# Reading the interface of a minibinder for acyl carrier protein

The target is a bacterial acyl carrier protein.

Target sequence: MTKEEVLGKVVEILKKYSKADVAEDAIKMETTILDDLKVNSARLVDIVLDFEDTFDIEVEDDDADKVRTVGDGVELILAKI

Starting binder sequence: SWAAFLALPLDEQIAVTVAVLFALHDMRAASTDGGRQAELERQYRAGQSVLRDLFEAKREQRRRQ

All structures and outcomes here are computed predictions, and none has been measured in the lab.

## Around the target's Arg68, Asp65 and Glu52

What happens when the starting binder takes the mutation Phe22Asp?

Prediction: a large loss of affinity. Phe22, on the binder's second helix, rests against the target's Leu34 and Arg68 and has a backbone hydrogen bond with that arginine. With aspartate, the binder has no reliable modelled pose. An acid might seem a natural partner for arginine, but it probably cannot replace the ring's broad nonpolar surface.

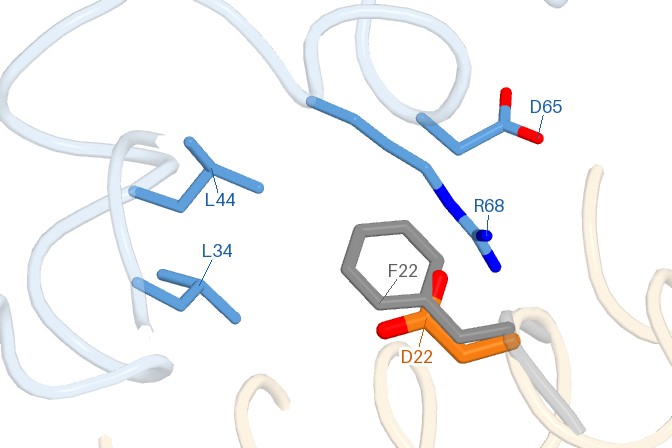
Phe22Asp laid onto the earlier pose near target Leu34 and Arg68, with the old side chain gray, the new one orange and target residues blue. Here and below, any dashes link polar atoms that lie close in one sampled model; some don't hold up in repeat predictions, and the text doesn't count them.

How does the neighbouring mutation Leu21His fare?

Prediction: this mutant is expected to be a weaker binder. Leucine lies against the target's Asp65. Histidine hydrogen bonds to it instead, while the binder's Phe55 loses touch with target Ala64. The new bond may not repay the cost of taking a polar side chain out of water.

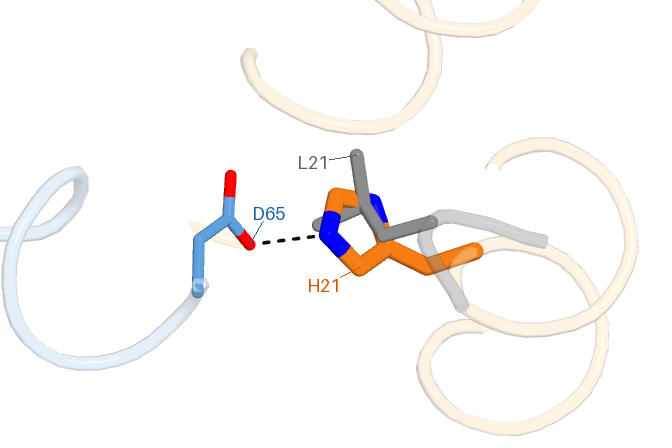
Leu21His beside the target's Asp65.

What does Arg59Met do on the binder's third helix?

Prediction: it is severely damaging to modelled binding. Arg59 leans on the target's Leu49 and forms a salt bridge with its Glu52. Methionine is also long and flexible but has no charge, and the mutant cannot be placed on the target with confidence. That suggests the charge matters here.

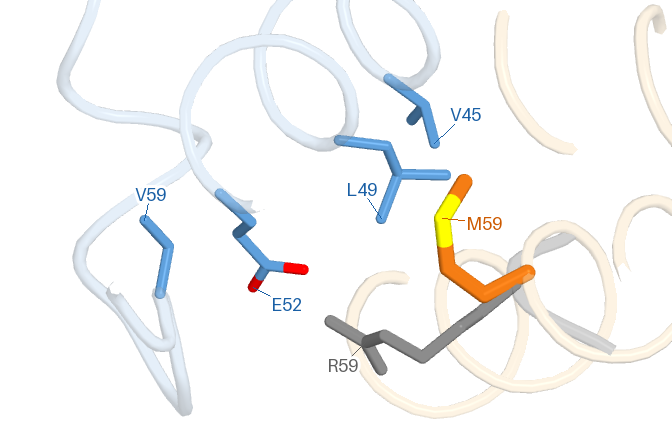
Arg59Met overlaid on the earlier pose, with target Val45, Leu49, Glu52 and Val59.

## The target's Ser41 helix and Asp65 loop

What is the effect of Ile14Val, which removes one carbon?

Prediction: binding is improved in the model, and this mutant becomes the running best. Valine touches the target's Ala42 and Val45, just as isoleucine does, so the differences lie elsewhere. Binder Asp11 gains a salt bridge to target Arg43, and binder Val18 and Phe55 reach target Leu44 and Asp61 respectively, although binder Arg62 loses its bridge to target Asp46. The smaller side chain may let the helix settle more snugly.

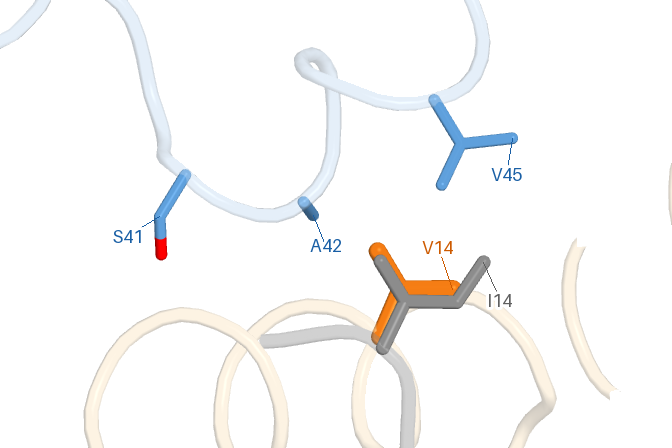
Ile14Val with the target's Ser41, Ala42 and Val45.

With Val14 carried forward, what comes of shortening another side chain through Gln48Asn?

Prediction: a loss of affinity. Glutamine only grazes the target's Asp62, Asp65 and Lys66, and asparagine grazes just the aspartates. Binder Leu21 also comes away from target Asp65, and binder Arg59 loses a salt bridge to target Asp61. These indirect changes may matter more than the faint contacts at position 48 itself.

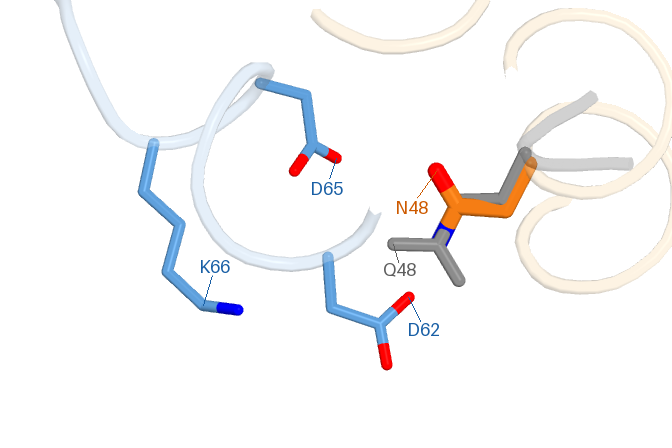
Gln48Asn near the target's Asp62, Asp65 and Lys66.

Does adding a hydroxyl with Ala15Ser make a difference?

Prediction: the mutation is tolerated, with expected affinity about the same. Serine keeps alanine's contact with the target's Ala42 and adds a hydrogen bond to its Ser41. That bond perhaps only replaces one made with water. The running best keeps alanine.

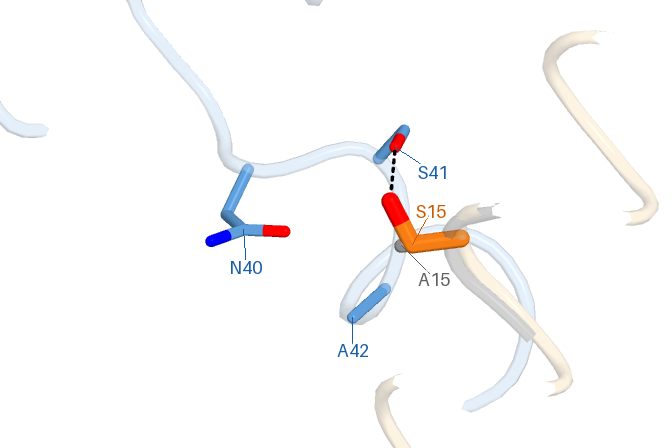
Ala15Ser alongside target Asn40, Ser41 and Ala42.

What about Leu21Gln?

Prediction: it is expected to reduce affinity. Where leucine sits against the target's Asp65, glutamine hardly makes contact. Binder Arg62 regains its salt bridge to target Asp46, and binder Asp11 is no longer close to that like charge, but these changes apparently do not compensate. Together with the histidine mutant, this points to a preference for nonpolar packing at position 21.

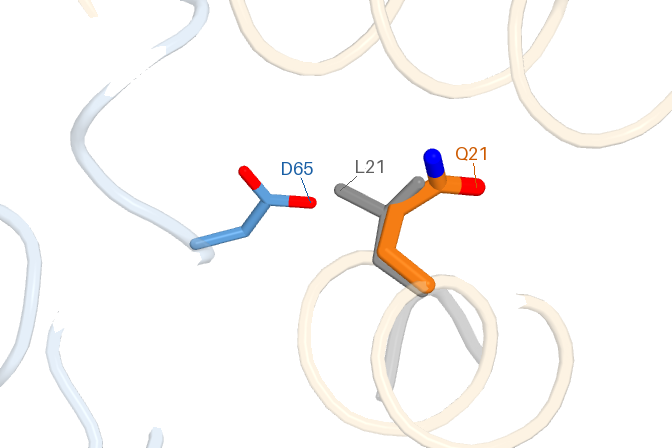
Leu21Gln next to the target's Asp65.

How does the interface respond to Ala19Asp?

Prediction: a gain in affinity, so Asp19 joins Val14 in the running best. Alanine has no lasting contact with the target, whereas aspartate hydrogen bonds to the target's Ser41. Binder Phe55 gives up its contact with target Asp61. The likely benefit is that an idle position now has a partner, and a carboxylate is a good acceptor for a serine hydroxyl.

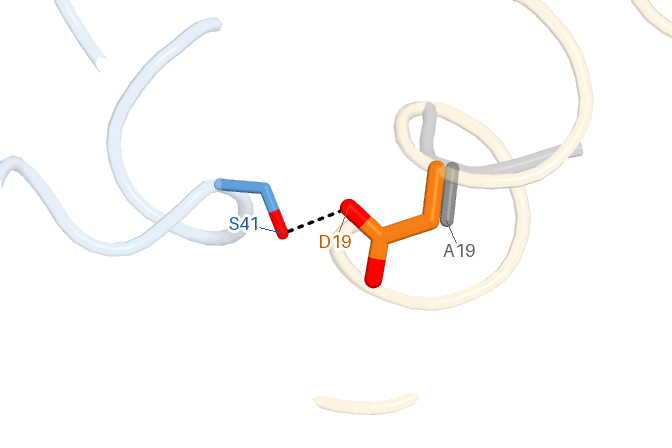
Ala19Asp and the target's Ser41.

## The binder's aromatic residues and the target's Arg68

What follows from enlarging a ring with Phe55Trp?

Prediction: this mutant is expected to be a much weaker binder. Phenylalanine covers a nonpolar patch made of the target's Val45, Val48, Leu49 and Ala64. Tryptophan touches all of these and target Val59 too, but binder Lys58 loses contact with target Leu49, and binder Arg59 loses its bridge to target Asp61. The bulkier ring seems to fit only at its neighbours' expense.

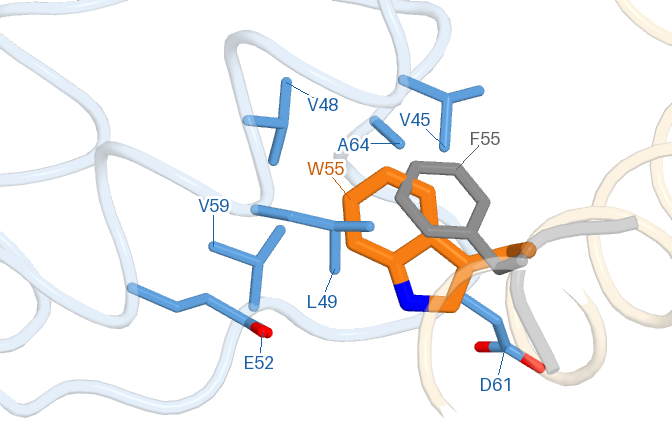
Phe55Trp among target residues including Val45, Val48, Leu49, Val59 and Ala64.

How does a neutral polar side chain fare in Phe22Asn?

Prediction: modelled binding is sharply reduced. In the running best, Phe22 lies against the target's Leu34, Leu44, Asp65 and Arg68. With asparagine, no trustworthy arrangement of the complex emerges. Since asparagine is uncharged, the problem it shares with aspartate is probably the loss of a large hydrophobic group.

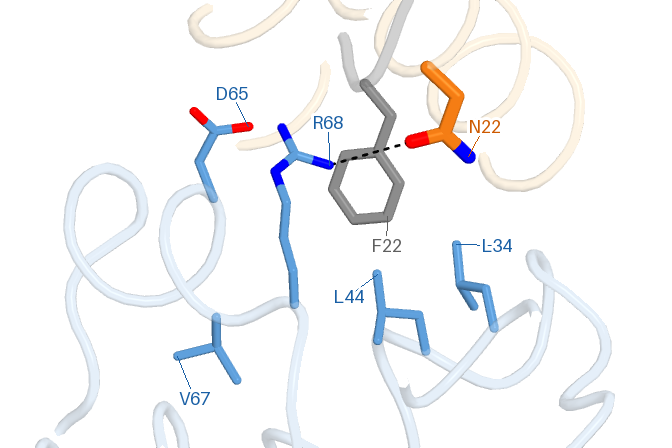
Phe22Asn with target Leu34, Leu44, Asp65, Val67 and Arg68.

What happens when Asp26Gln removes a charge?

Prediction: binding is essentially unchanged in the model. Aspartate forms a salt bridge with the target's Arg68, while glutamine finds no steady partner. The binder's His25 and Tyr44 engage that arginine instead, which may offset the loss. Tyr44 also settles against target Asp65 as binder Leu21 and Phe22 leave it. The mutation is not carried forward.

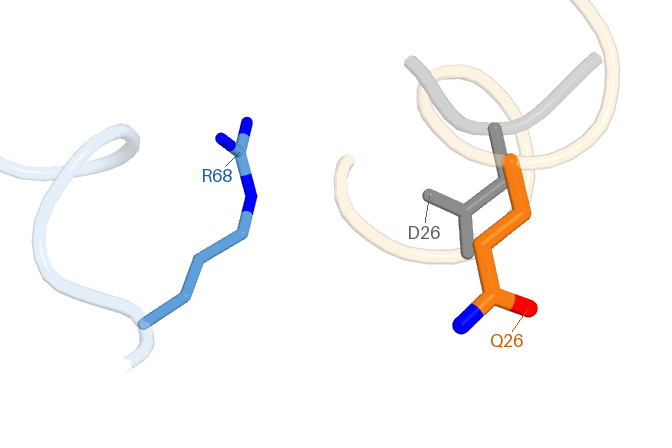
Asp26Gln near the target's Arg68.

And a hydrophobic residue in the same place, Asp26Leu?

Prediction: this too is tolerated, with little change in expected affinity. The salt bridge goes, and leucine makes no consistent contact. Again binder His25 meets target Arg68, and binder Tyr44 hydrogen bonds to that arginine while resting on target Asp65. Asp26 stays in the running best, though its bridge looks dispensable.

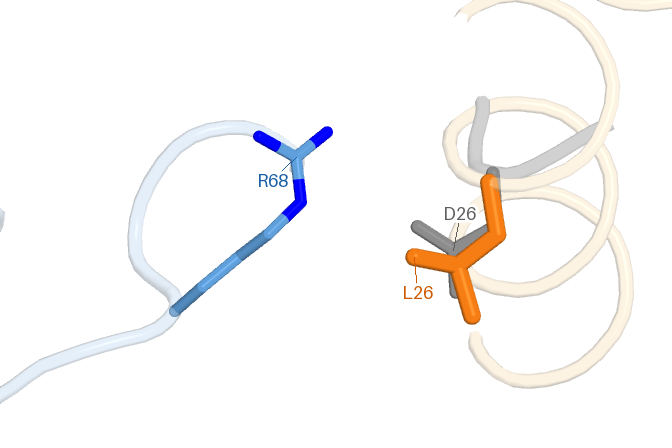
Asp26Leu near the target's Arg68.

What does exchanging a ring for a branched chain do in Tyr44Ile?

Prediction: the mutation is advantageous for modelled binding and enters the running best. Tyrosine hydrogen bonds to the target's Asp65, which isoleucine merely brushes. However, the binder's His25 now hydrogen bonds to that aspartate, and its Gln48 packs against it. Removing the ring may give these other residues better access to the loop.

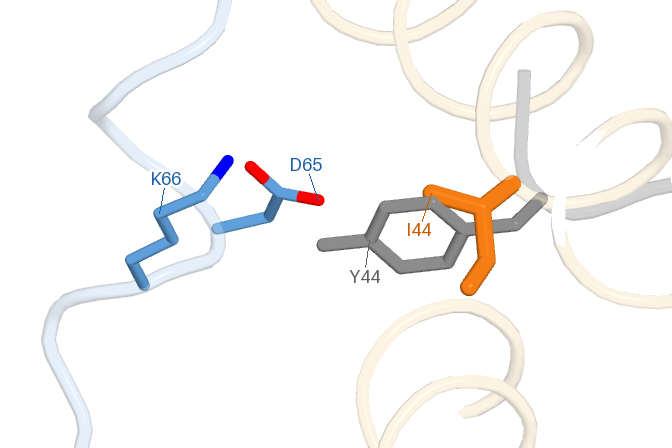
Tyr44Ile beside the target's Asp65 and Lys66.

## The surfaces around the target's Val45 and Leu34

With Val14, Asp19 and Ile44 in the binder, what is the effect of Val14Trp?

Prediction: a large loss of affinity. Tryptophan keeps valine's contacts with the target's Ala42 and Val45 and extends to its Leu44 and Ala64. Binder Ala15 gains contact with target Ser41, but binder Val18 parts from target Ser41 and Leu44, and binder Phe55 from target Ala64. The large ring appears to displace its neighbours, which fits valine's predicted advantage over isoleucine.

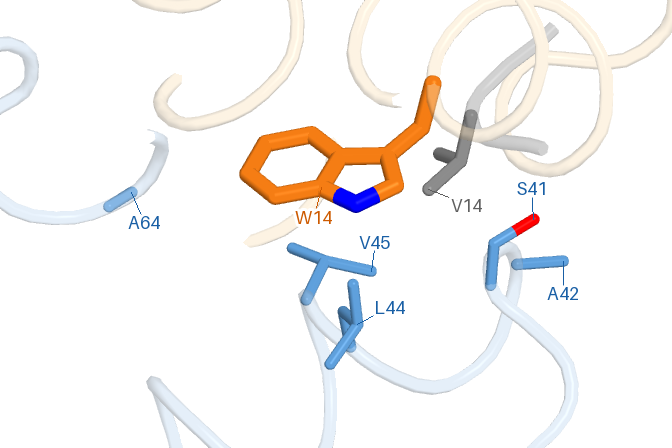
Val14Trp with target Ser41, Ala42, Leu44, Val45 and Ala64.

How does Phe22Asp behave in the current running best?

Prediction: it is again expected to reduce affinity greatly. Here the ring contacts the target's Leu34, Asp65 and Arg68, and replacing it leaves the binder's position uncertain. The mutations acquired elsewhere do not seem to lessen the dependence on Phe22.

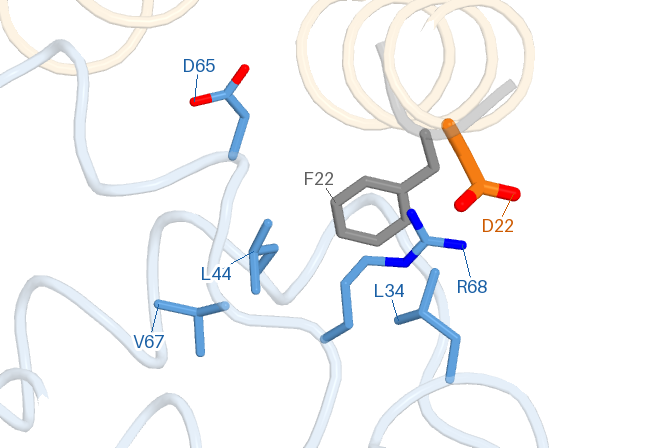
Phe22Asp superimposed on the earlier pose, with target residues including Leu34, Asp65 and Arg68.

What does a hydroxyl on the ring do in Phe55Tyr?

Prediction: the mutant is expected to be a weaker binder. Tyrosine stays on the target's Val45, Val48 and Leu49 and hydrogen bonds to its Glu52, but loses phenylalanine's contact with target Ala64. Accommodating the hydroxyl may shift the ring, at a cost the hydrogen bond does not recover.

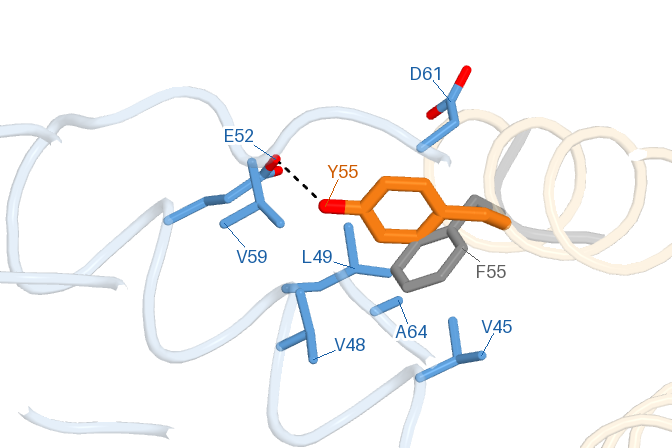
Phe55Tyr among target residues including Val45, Val48, Leu49, Glu52 and Ala64.

What if the same position takes a positive charge, as in Phe55Arg?

Prediction: computed binding stays about level. Arginine keeps the target's Val45 and Ala64 but gives up its Val48 and Leu49. In exchange, it forms salt bridges with target Glu52 and Asp61 and a hydrogen bond to the backbone of target Val59. Binder Leu51 also reaches target Ala64, and binder Asp11 is no longer near target Asp46. Pairing with the patch's acidic rim plausibly balances the lost packing. The running best retains Phe55.

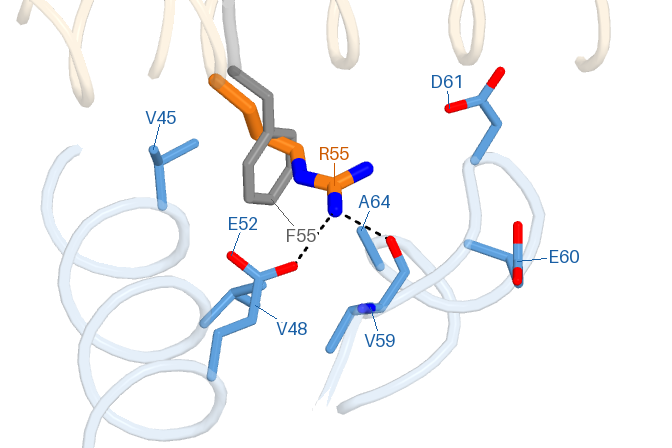
Phe55Arg with target residues including Val45, Glu52, Val59, Asp61 and Ala64.

How does trading a charge for a ring play out in Lys58Trp?

Prediction: it is highly damaging to expected affinity. Although close to the like charge of target Arg43, lysine lies along the target's Val45 and Leu49 and forms a salt bridge with its Asp46. The tryptophan mutant has no dependable pose, so contacts cannot show whether lost charge or added bulk is responsible.

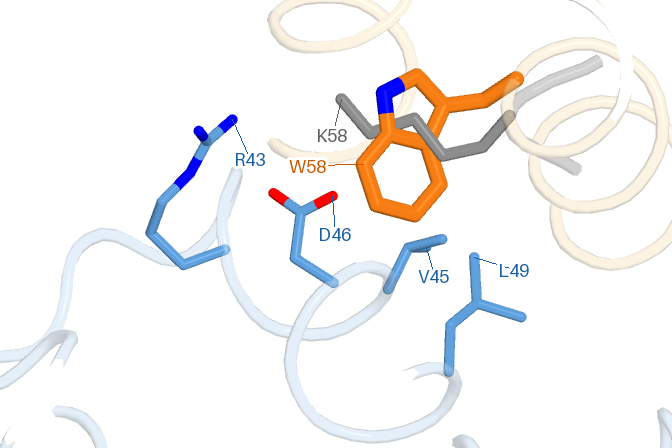
Lys58Trp laid onto the earlier pose, with target Arg43, Val45, Asp46 and Leu49.

## The whole interface

The best design overall carries Ile14Val, Ala19Asp and Tyr44Ile, and is predicted to be a much stronger binder than the start, with a confidently modelled interface.

Final binder sequence: SWAAFLALPLDEQVAVTVDVLFALHDMRAASTDGGRQAELERQIRAGQSVLRDLFEAKREQRRRQ

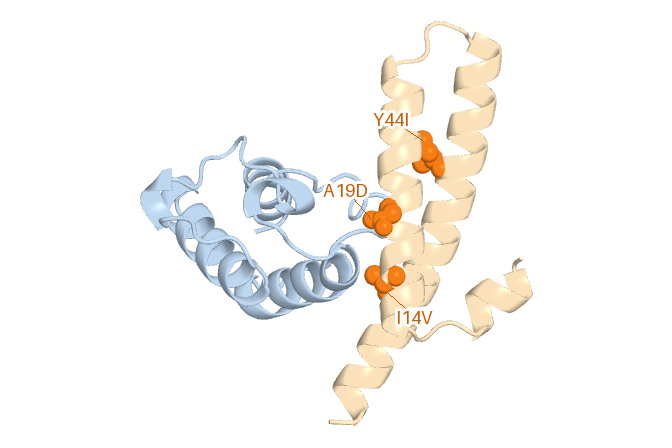
The final complex, with the target pale blue, the binder pale orange and side chains that differ from the start as orange spheres.

On the binder's second helix, the predictions favor a large hydrophobic anchor, Phe22, against the target's Leu34, Asp65 and Arg68, with nonpolar Leu21 beside it. Facing the target's Ser41 to Val45 stretch, they favor a compact valine at binder position 14, which leaves room for binder Val18, and an aspartate at 19 to hydrogen bond with target Ser41. Binder positions 15 and 26 tolerate the substitutions tried.

On the third helix, they favor isoleucine over tyrosine at 44, with binder His25 and Gln48 engaging target Asp65. Phenylalanine at 55 suits the target's nonpolar patch, and arginine does about as well, apparently by reaching the nearby acids. The binder's Lys58 and Arg59 combine packing with salt bridges to target Asp46 and Glu52, so long, positive side chains look preferable there. Its Arg52 and Arg62 make similar contacts, though no mutant tests them.

The predictions argue against small polar residues at binder position 22, histidine or glutamine at 21, a shorter amide at 48, tyrosine at 55, methionine at 59, and tryptophan at 14, 55 or 58. An added contact seems to help only when it is worth more than the packing it disturbs.